The binder, a nanobody, covers a mostly helical patch of an ABM domain-containing protein, where acidic and basic side chains lie among nonpolar ones. All structures and binding effects here are computed, and none of these binders has been made or tested.

Target sequence: MIVDHLKPPYYAVIFTTIMGDNTKGYAETSKRIEALAKQQDGYLGLEFARNEIGITVSYWQSLEAIQNWKNNIEHTEARTLGREQWYKQYQLRICKVEREYGFKK

Starting nanobody: EVQLVESGGGLVQPGGSLRLSCAASGRTDNILALAWFRQAPGQEREFVAGIFLNSGITLYADSVRGRFTNSRDNSKNTLYLQMNSLRAEDTAVYYCAARGAGIGGYSSSPEAYDYWGQGTLVTVSS

A model of the two together, with the target as the first chain:
Amino acid sequence: MIVDHLKPPYYAVIFTTIMGDNTKGYAETSKRIEALAKQQDGYLGLEFARNEIGITVSYWQSLEAIQNWKNNIEHTEARTLGREQWYKQYQLRICKVEREYGFKK
Amino acid sequence: EVQLVESGGGLVQPGGSLRLSCAASGRTDNILALAWFRQAPGQEREFVAGIFLNSGITLYADSVRGRFTNSRDNSKNTLYLQMNSLRAEDTAVYYCAARGAGIGGYSSSPEAYDYWGQGTLVTVSS
């Protein structure tokens, strides 16, 4: 589902991943983390797609909201498991969104 | 502060079993993971087993996989290490360690842990 109707400026966290060999527990943990993210102050939405590369984009009202989410203990556990078990490689980018526009038939 | 107290060490014959306990107390609300490390004389501390408190996912060193099992009681304040099929090379002081949220590094690295117990001696000998 595409996130729309946000009012710039806001922030995007782009998380691009390549999965490793051991992905046990990834699907369950990802569901839980998405549910927790929706409850965080400053959360604006999330988009995800995976083929050979996985890309998650989460949208946030402020840099403080992103930092608080990073420090959440359950999210910290998931990030650690990802680094140690699920991901072969990843890159994370924190971006300020200055403008947006869209199209819908 | 978090305090960790190990118990259950002792002398056991090869092939035998022991169960270690680690009681955690104090400010435990921000603890990410608990782990067991061990140290034989003249050696560095070696990761044995760990458990992430929210997911319950356990990690094991290859040398103990299949023989040792981490578990917690229902209160989640006590970590157990069930050690089966013990060998002479398992002889060491066993330490419980706790890792707070925000501490970087790998679960197998002692530097990732900011709280440590005093240790309990396990001797595997005839």

Residues are numbered sequentially along each chain, with no antibody numbering scheme. Each candidate carries one mutation in the binder and is compared with the reference, the best design up to that point. At first, that is the starting nanobody.

## Tyrosine at position 32

Is predicted binding gained or reduced with Leu32 to Tyr? Reduced, by a wide margin. In the binder's first recognition loop, CDR1, Leu32 rests against the target's Thr76 and Glu77. With tyrosine, the nanobody cannot be placed reliably on the target, so there are no trustworthy new contacts to explain the loss. The reference keeps leucine.

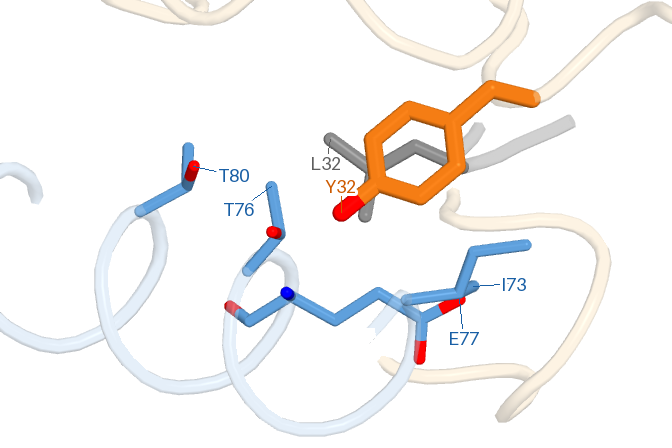
Leu32 to Tyr near the target's Ile73, Thr76, Glu77 and Thr80, with the old side chain gray, the new one orange and target residues blue. The close-ups each come from a single predicted structure, whose polar contacts are dashed; the text goes by what most predictions agree on, which may be fewer bonds.

## Lysine at position 105

Would the binder be expected to bind better or worse after Gly105 to Lys? Much worse, apparently. This CDR3 glycine only grazes the target's Arg83 and Glu84, and the candidate has no dependable binding position. Such faint original contacts do not account for the drop. The mutation is set aside.

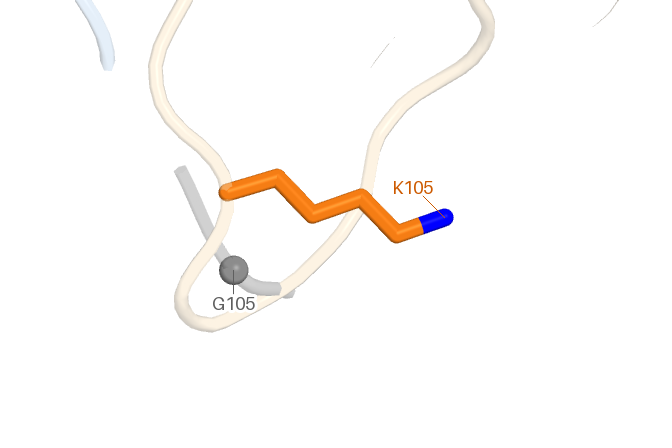
Gly105 to Lys, with no target residue close enough to be shown.

## Phenylalanine at position 54

Briefly: Asn54 to Phe and predicted binding? It improves it. In CDR2, Asn54 lies against the target's Glu74 and makes a backbone hydrogen bond with Glu77. Phenylalanine keeps both interactions and also settles against Ile73 and Glu77. Its ring probably covers nonpolar surface that the small amide leaves exposed, including the carbon stems of the glutamates. This candidate becomes the reference.

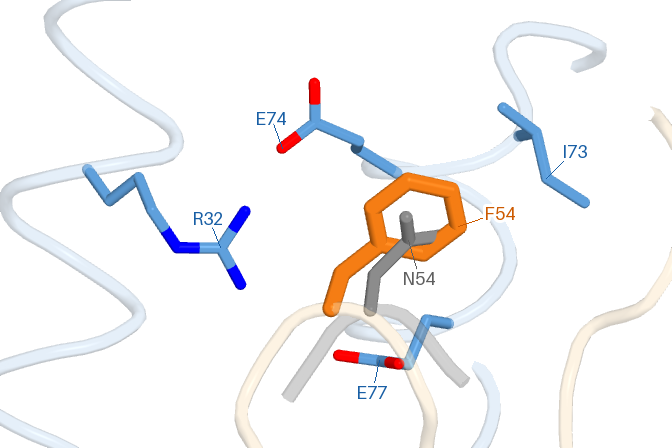
Asn54 to Phe beside the target's Arg32, Ile73, Glu74 and Glu77.

## Asparagine at position 59

Is binding gained or reduced with Leu59 to Asn? Gained, the prediction says. The binder's Leu59, in CDR2, leans on the target's Gln85, which asparagine merely brushes. Elsewhere, the binder's Thr58 gains hydrogen bonding with the target's Lys24, partly through the backbone, and its Leu32 reaches the target's Ile73. The benefit may therefore come from a small shift in how the nanobody sits. Asn59 joins Phe54 in the reference.

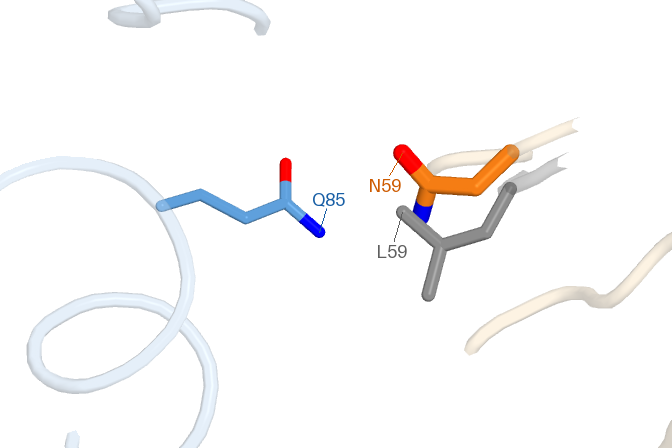
Leu59 to Asn next to the target's Gln85.

## Glycine at position 55

Would the binder do better or worse after Ser55 to Gly? Its predicted binding is far worse. Ser55, in CDR2, hydrogen-bonds to the target's Glu77 through both backbone and side chain, whereas the candidate finds no credible fit. Glycine removes a hydroxyl well suited to a carboxylate and may also loosen the loop. Serine stays.

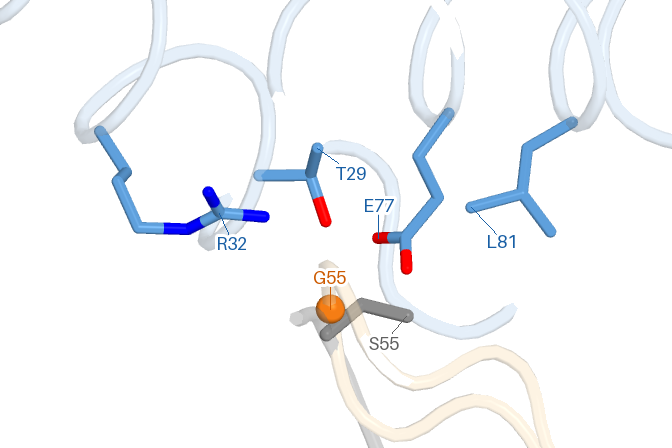
Ser55 to Gly, overlaid on the reference's pose, with the target's Thr29, Arg32, Glu77 and Leu81.

## Lysine at position 105, with Phe54 and Asn59

Briefly: Gly105 to Lys and binding, on the current reference? No real effect is predicted. Glycine and lysine alike make only glancing contact with the target's Glu84, and the added charge forms no salt bridge. The earlier loss with this mutation thus seems to depend on the surrounding design. The reference retains glycine.

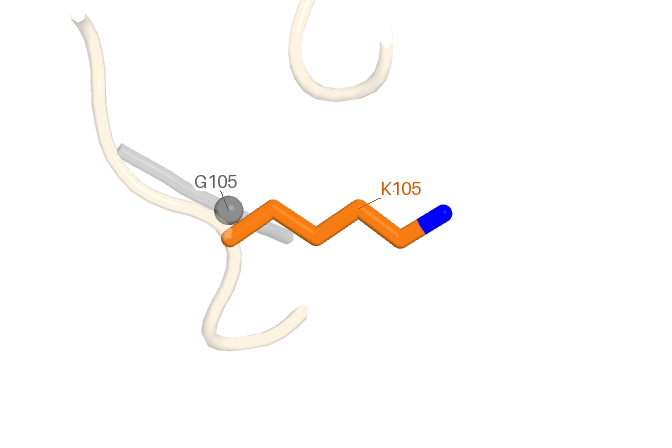
Gly105 to Lys, with no target residue within drawing range.

## Asparagine at position 54

Is modelled binding gained or reduced with Phe54 to Asn? Sharply reduced. The reversal removes the ring lying across the target's Ile73, Glu74 and Glu77, and no convincing complex emerges. The starting nanobody does dock with Asn54, and this candidate differs from it only by Asn59, so the benefit of Asn59 appears to rely on the ring. Phe54 remains.

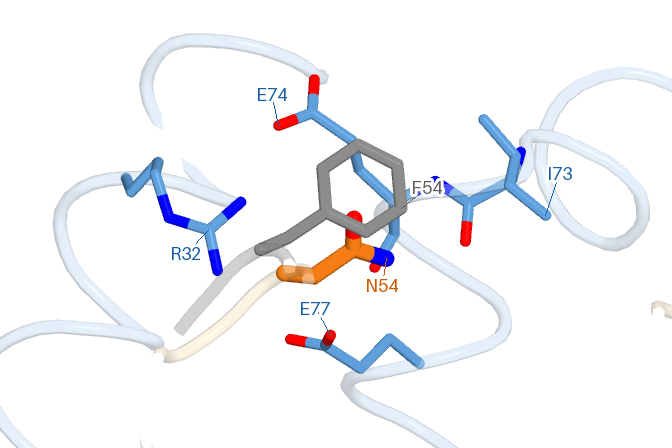
Phe54 to Asn, laid onto the reference's pose, near the target's Arg32, Ile73, Glu74 and Glu77.

## Histidine at position 52

Would binding be better or worse after Phe52 to His? Considerably worse, as computed. The CDR2 residue Phe52 nestles against the target's Glu77, Thr80 and Leu81, while histidine leaves the binder's placement uncertain. Its smaller, more polar ring is probably a poor match for the leucine and the threonine's methyl group. The reference is unchanged.

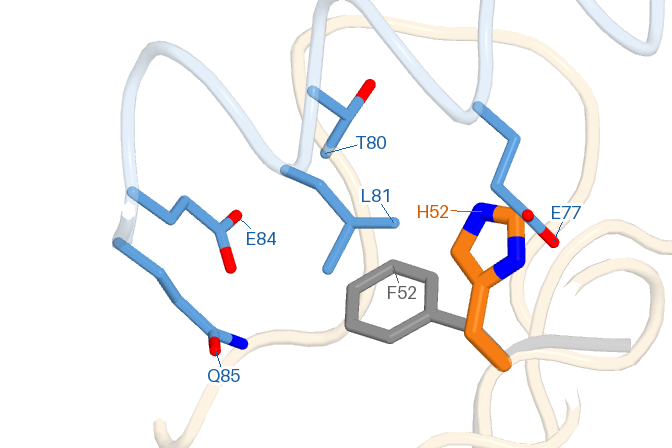
Phe52 to His, overlaid on the reference's pose, with the target's Glu77, Thr80, Leu81, Glu84 and Gln85.

## Glutamate at position 52

Briefly: Phe52 to Glu and expected binding? It impairs it severely. The ring's contact with the target's Glu77, Thr80 and Leu81 gives way to a complex that cannot be modelled with confidence. Besides losing nonpolar surface, glutamate would bring negative charge near the target's Glu77 and Glu84, which plausibly adds to the cost. It is not adopted.

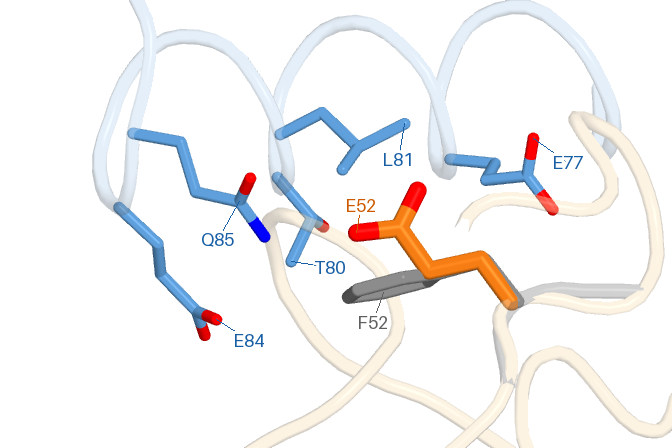
Phe52 to Glu, laid onto the reference's pose, facing the target's Glu77, Thr80, Leu81, Glu84 and Gln85.

## Leucine at position 52

Is binding gained or reduced with Phe52 to Leu? Greatly reduced, according to the prediction. Leucine preserves nonpolar character, yet it too yields no reliable arrangement on the target. This suggests that spanning the target's Glu77, Thr80 and Leu81 takes the size and flat shape of phenylalanine as well as its hydrophobicity. Phe52 is kept.

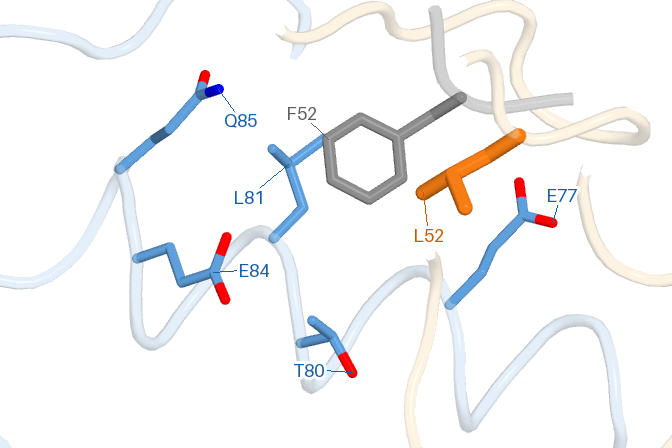
Phe52 to Leu by the target's Glu77, Thr80, Leu81, Glu84 and Gln85.

## Histidine at position 57

Would the binder be predicted to bind better or worse after Ile57 to His? Much worse. Ile57, in CDR2, touches the target's Leu81 and the loop residues Lys24 and Gly25. Histidine keeps Leu81 and meets the target's Gln85, even hydrogen-bonding to it, but loses the loop. The hydrogen bonding between the binder's Thr58 and the target's Lys24 also disappears. The new bond seems a poor trade for that hold, and isoleucine stays.

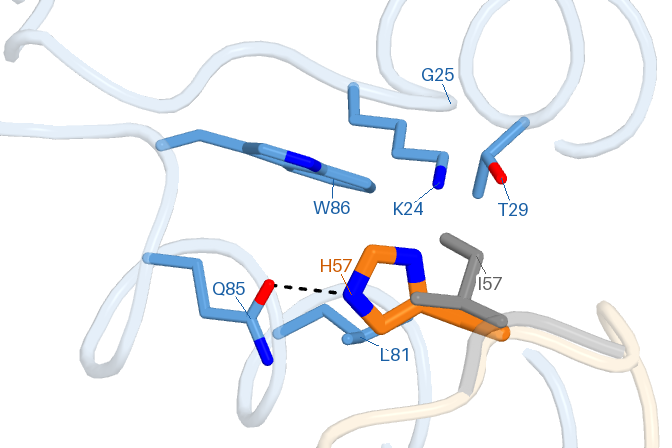
Ile57 to His among the target's Lys24, Gly25, Thr29, Leu81, Gln85 and Trp86.

## Tyrosine at position 32, with Phe54 and Asn59

Briefly: Leu32 to Tyr and computed binding, on the current reference? It improves it. Tyrosine retains leucine's contacts with the target's Ile73, Thr76 and Glu77, then extends to Thr80 and hydrogen-bonds with it. That apparently outweighs the loss of a hydrogen bond between the binder's Thr58 and the target's Lys24.

The same mutation fares badly on the starting nanobody. Phe54 and Asn59 may seat the binder so that the longer side chain fits, though their separate roles in this are unknown. Tyr32 enters the reference.

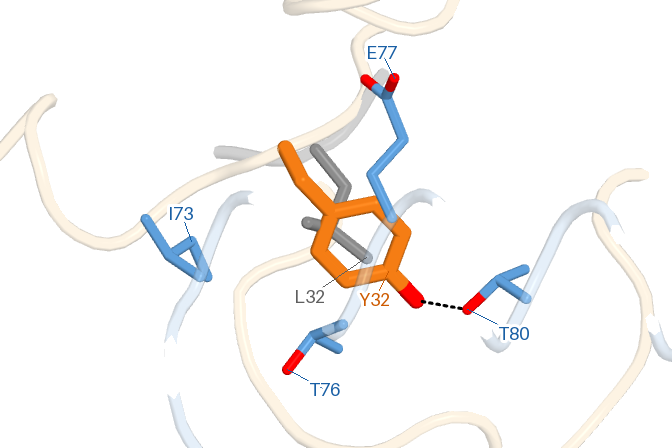
Leu32 to Tyr alongside the target's Ile73, Thr76, Glu77 and Thr80.

## Serine at position 103

Is binding gained or reduced with Ile103 to Ser? Neither; it is predicted to be essentially unchanged. The CDR3 isoleucine lies against the target's Arg79 and Thr80, whereas serine has no lasting contact with the target. That packing seems to contribute little, a reminder that a visible contact can be dispensable. The reference keeps Ile103.

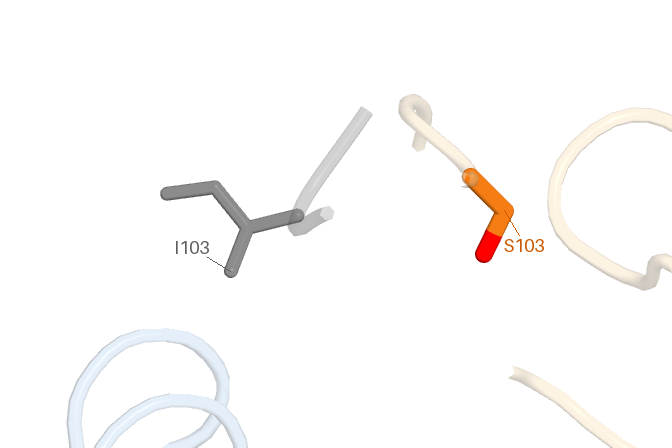
Ile103 to Ser, with the old binder laid onto the new pose and no target residue near enough to show.

## Lysine at position 57

Would binding be better or worse after Ile57 to Lys? Far worse, the modelling suggests. Isoleucine sits against the target's Lys24 and Leu81, but with lysine the binder has no well-defined position. A positive charge may be unwelcome beside Lys24. Taken with the histidine result, this points to a preference for a compact nonpolar side chain, and Ile57 remains.

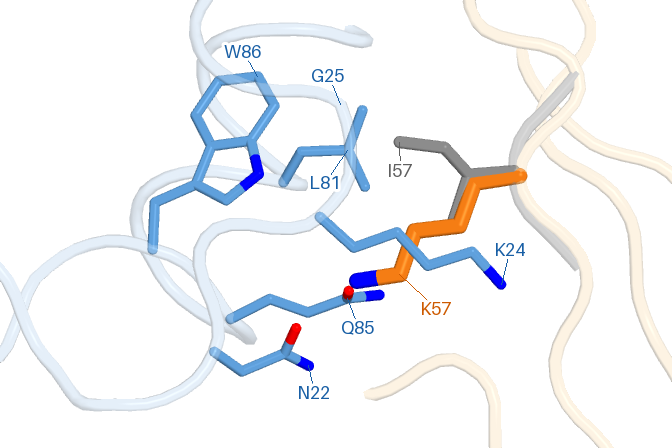
Ile57 to Lys, overlaid on the reference's pose, with the target's Asn22, Lys24, Gly25, Leu81, Gln85 and Trp86.

## Alanine at position 30

Briefly: Asn30 to Ala and predicted binding? No appreciable effect. Either side chain at this CDR1 position just skims the target's Ile73. The amide probably does little at this edge of the interface, and the reference stays as it is.

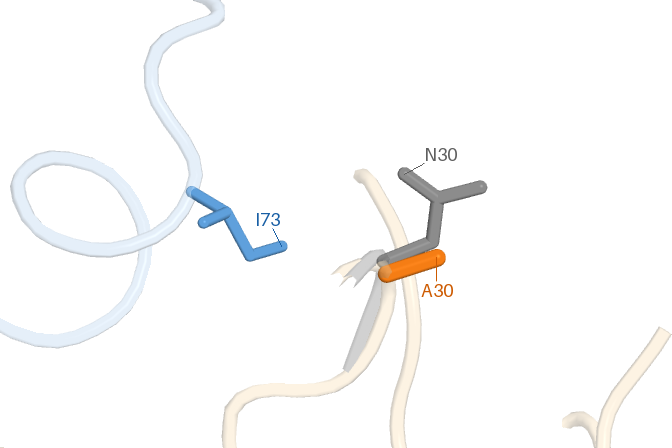
Asn30 to Ala near the target's Ile73.

## Asparagine at position 54, with Tyr32

Is expected binding gained or reduced with Phe54 to Asn, now that the binder has Tyr32? Heavily reduced again. Without the ring against the target's Ile73, Glu74 and Glu77, the docking becomes unreliable. Tyr32 also touches Ile73 and Glu77, but it seems unable to stand in for Phe54, which is retained.

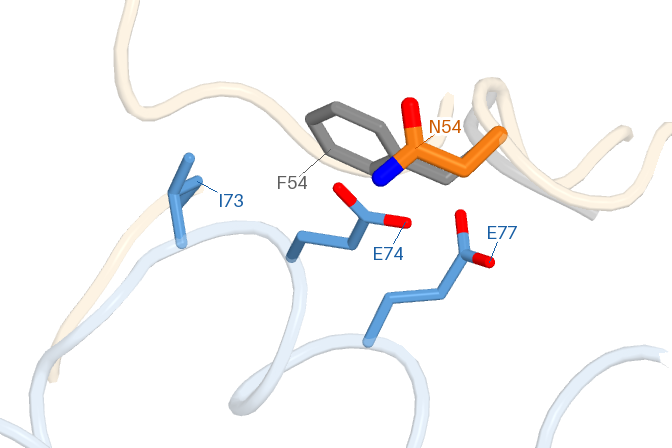
Phe54 to Asn, laid onto the reference's pose, beside the target's Ile73, Glu74 and Glu77.

## Asparagine at position 52

Would the binder bind better or worse after Phe52 to Asn? Much worse, by prediction. No trustworthy binding geometry replaces the ring's fit against the target's Glu77, Thr80 and Leu81. Like histidine, glutamate and leucine, asparagine presumably lacks the broad nonpolar face this spot favors. The reference holds on to Phe52.

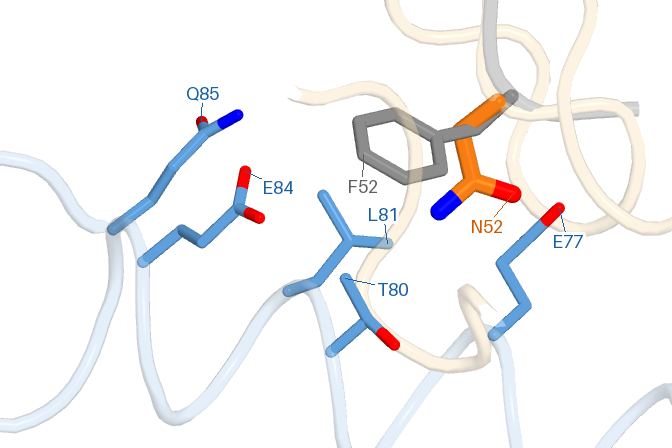
Phe52 to Asn, overlaid on the reference's pose, with the target's Glu77, Thr80, Leu81, Glu84 and Gln85.

## Tyrosine at position 53

Briefly: Leu53 to Tyr and modelled binding? It impairs it badly. Leu53, in CDR2, engages the target's Glu77 through a backbone hydrogen bond, and the candidate settles into no reliable position. Tyrosine has the same backbone, so the contacts leave the loss unexplained, although a bulkier side chain might distort the loop. Leucine stays.

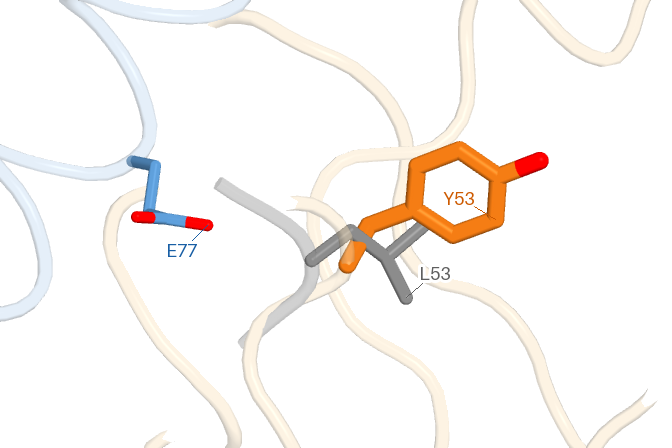
Leu53 to Tyr, laid onto the reference's pose, near the target's Glu77.

## Threonine at position 54

Is predicted binding gained or reduced with Phe54 to Thr? Strongly reduced. Phenylalanine covers the target's Ile73, Glu74 and Glu77, while threonine leaves the complex poorly defined. Like asparagine, it is probably too short and polar to cover that surface. The mutation is not carried forward.

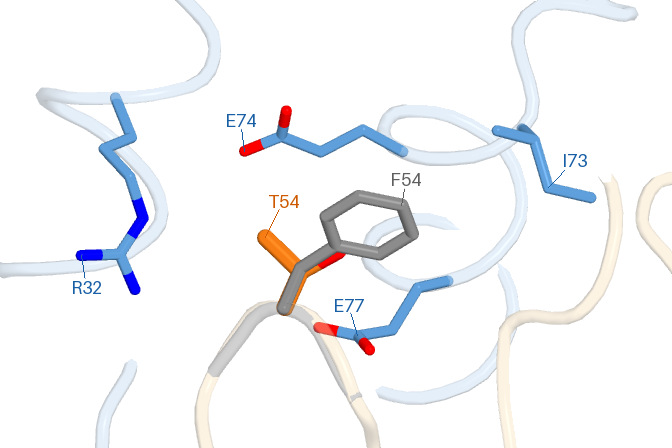
Phe54 to Thr, overlaid on the reference's pose, with the target's Arg32, Ile73, Glu74 and Glu77.

## What this target wants

The best design overall combines Asn54 to Phe, Leu59 to Asn and Leu32 to Tyr. It is predicted to bind far better than the starting nanobody, and its interface is modelled with confidence.

Final nanobody: EVQLVESGGGLVQPGGSLRLSCAASGRTDNIYALAWFRQAPGQEREFVAGIFLFSGITNYADSVRGRFTNSRDNSKNTLYLQMNSLRAEDTAVYYCAARGAGIGGYSSSPEAYDYWGQGTLVTVSS

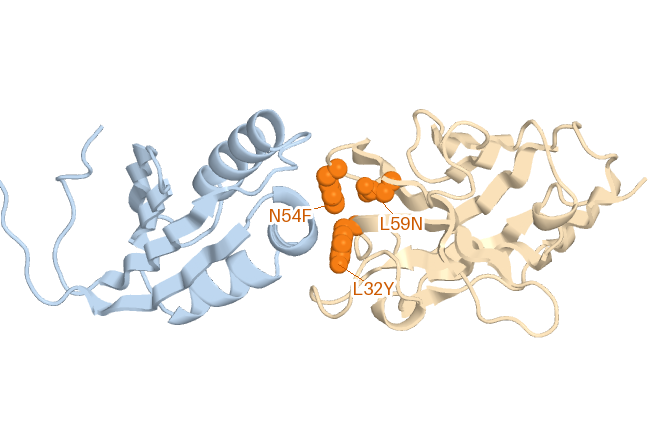
The whole final complex, with the target pale blue, the binder pale orange and the side chains that differ from the start as orange spheres.

The predictions favor a binder centered on the target's Glu77, hydrogen-bonding to it through the backbone at positions 53 to 55 and the hydroxyl of Ser55. Around it they favor aromatic rings: the binder's Phe52 over the target's Thr80 and Leu81, Phe54 over Ile73 and Glu74, and Tyr32 reaching Thr80 with a hydrogen bond. The binder's nonpolar Ile57 links the target's Leu81 and Lys24. Asn59 seems to help indirectly, and both it and Tyr32 are favored only in designs containing Phe54.

In CDR3, the binder's Arg99 forms a salt bridge with the target's Glu84, Tyr106 rests against it and Ser107 hydrogen-bonds to it, though no candidate tests their importance. Binder positions 30 and 103 tolerate the smaller residues tried, while the tolerance of position 105 depends on the rest of the design.

The predictions disfavor smaller or more polar side chains at binder positions 52 and 54, tyrosine at 53, glycine at 55, and histidine or lysine at 57.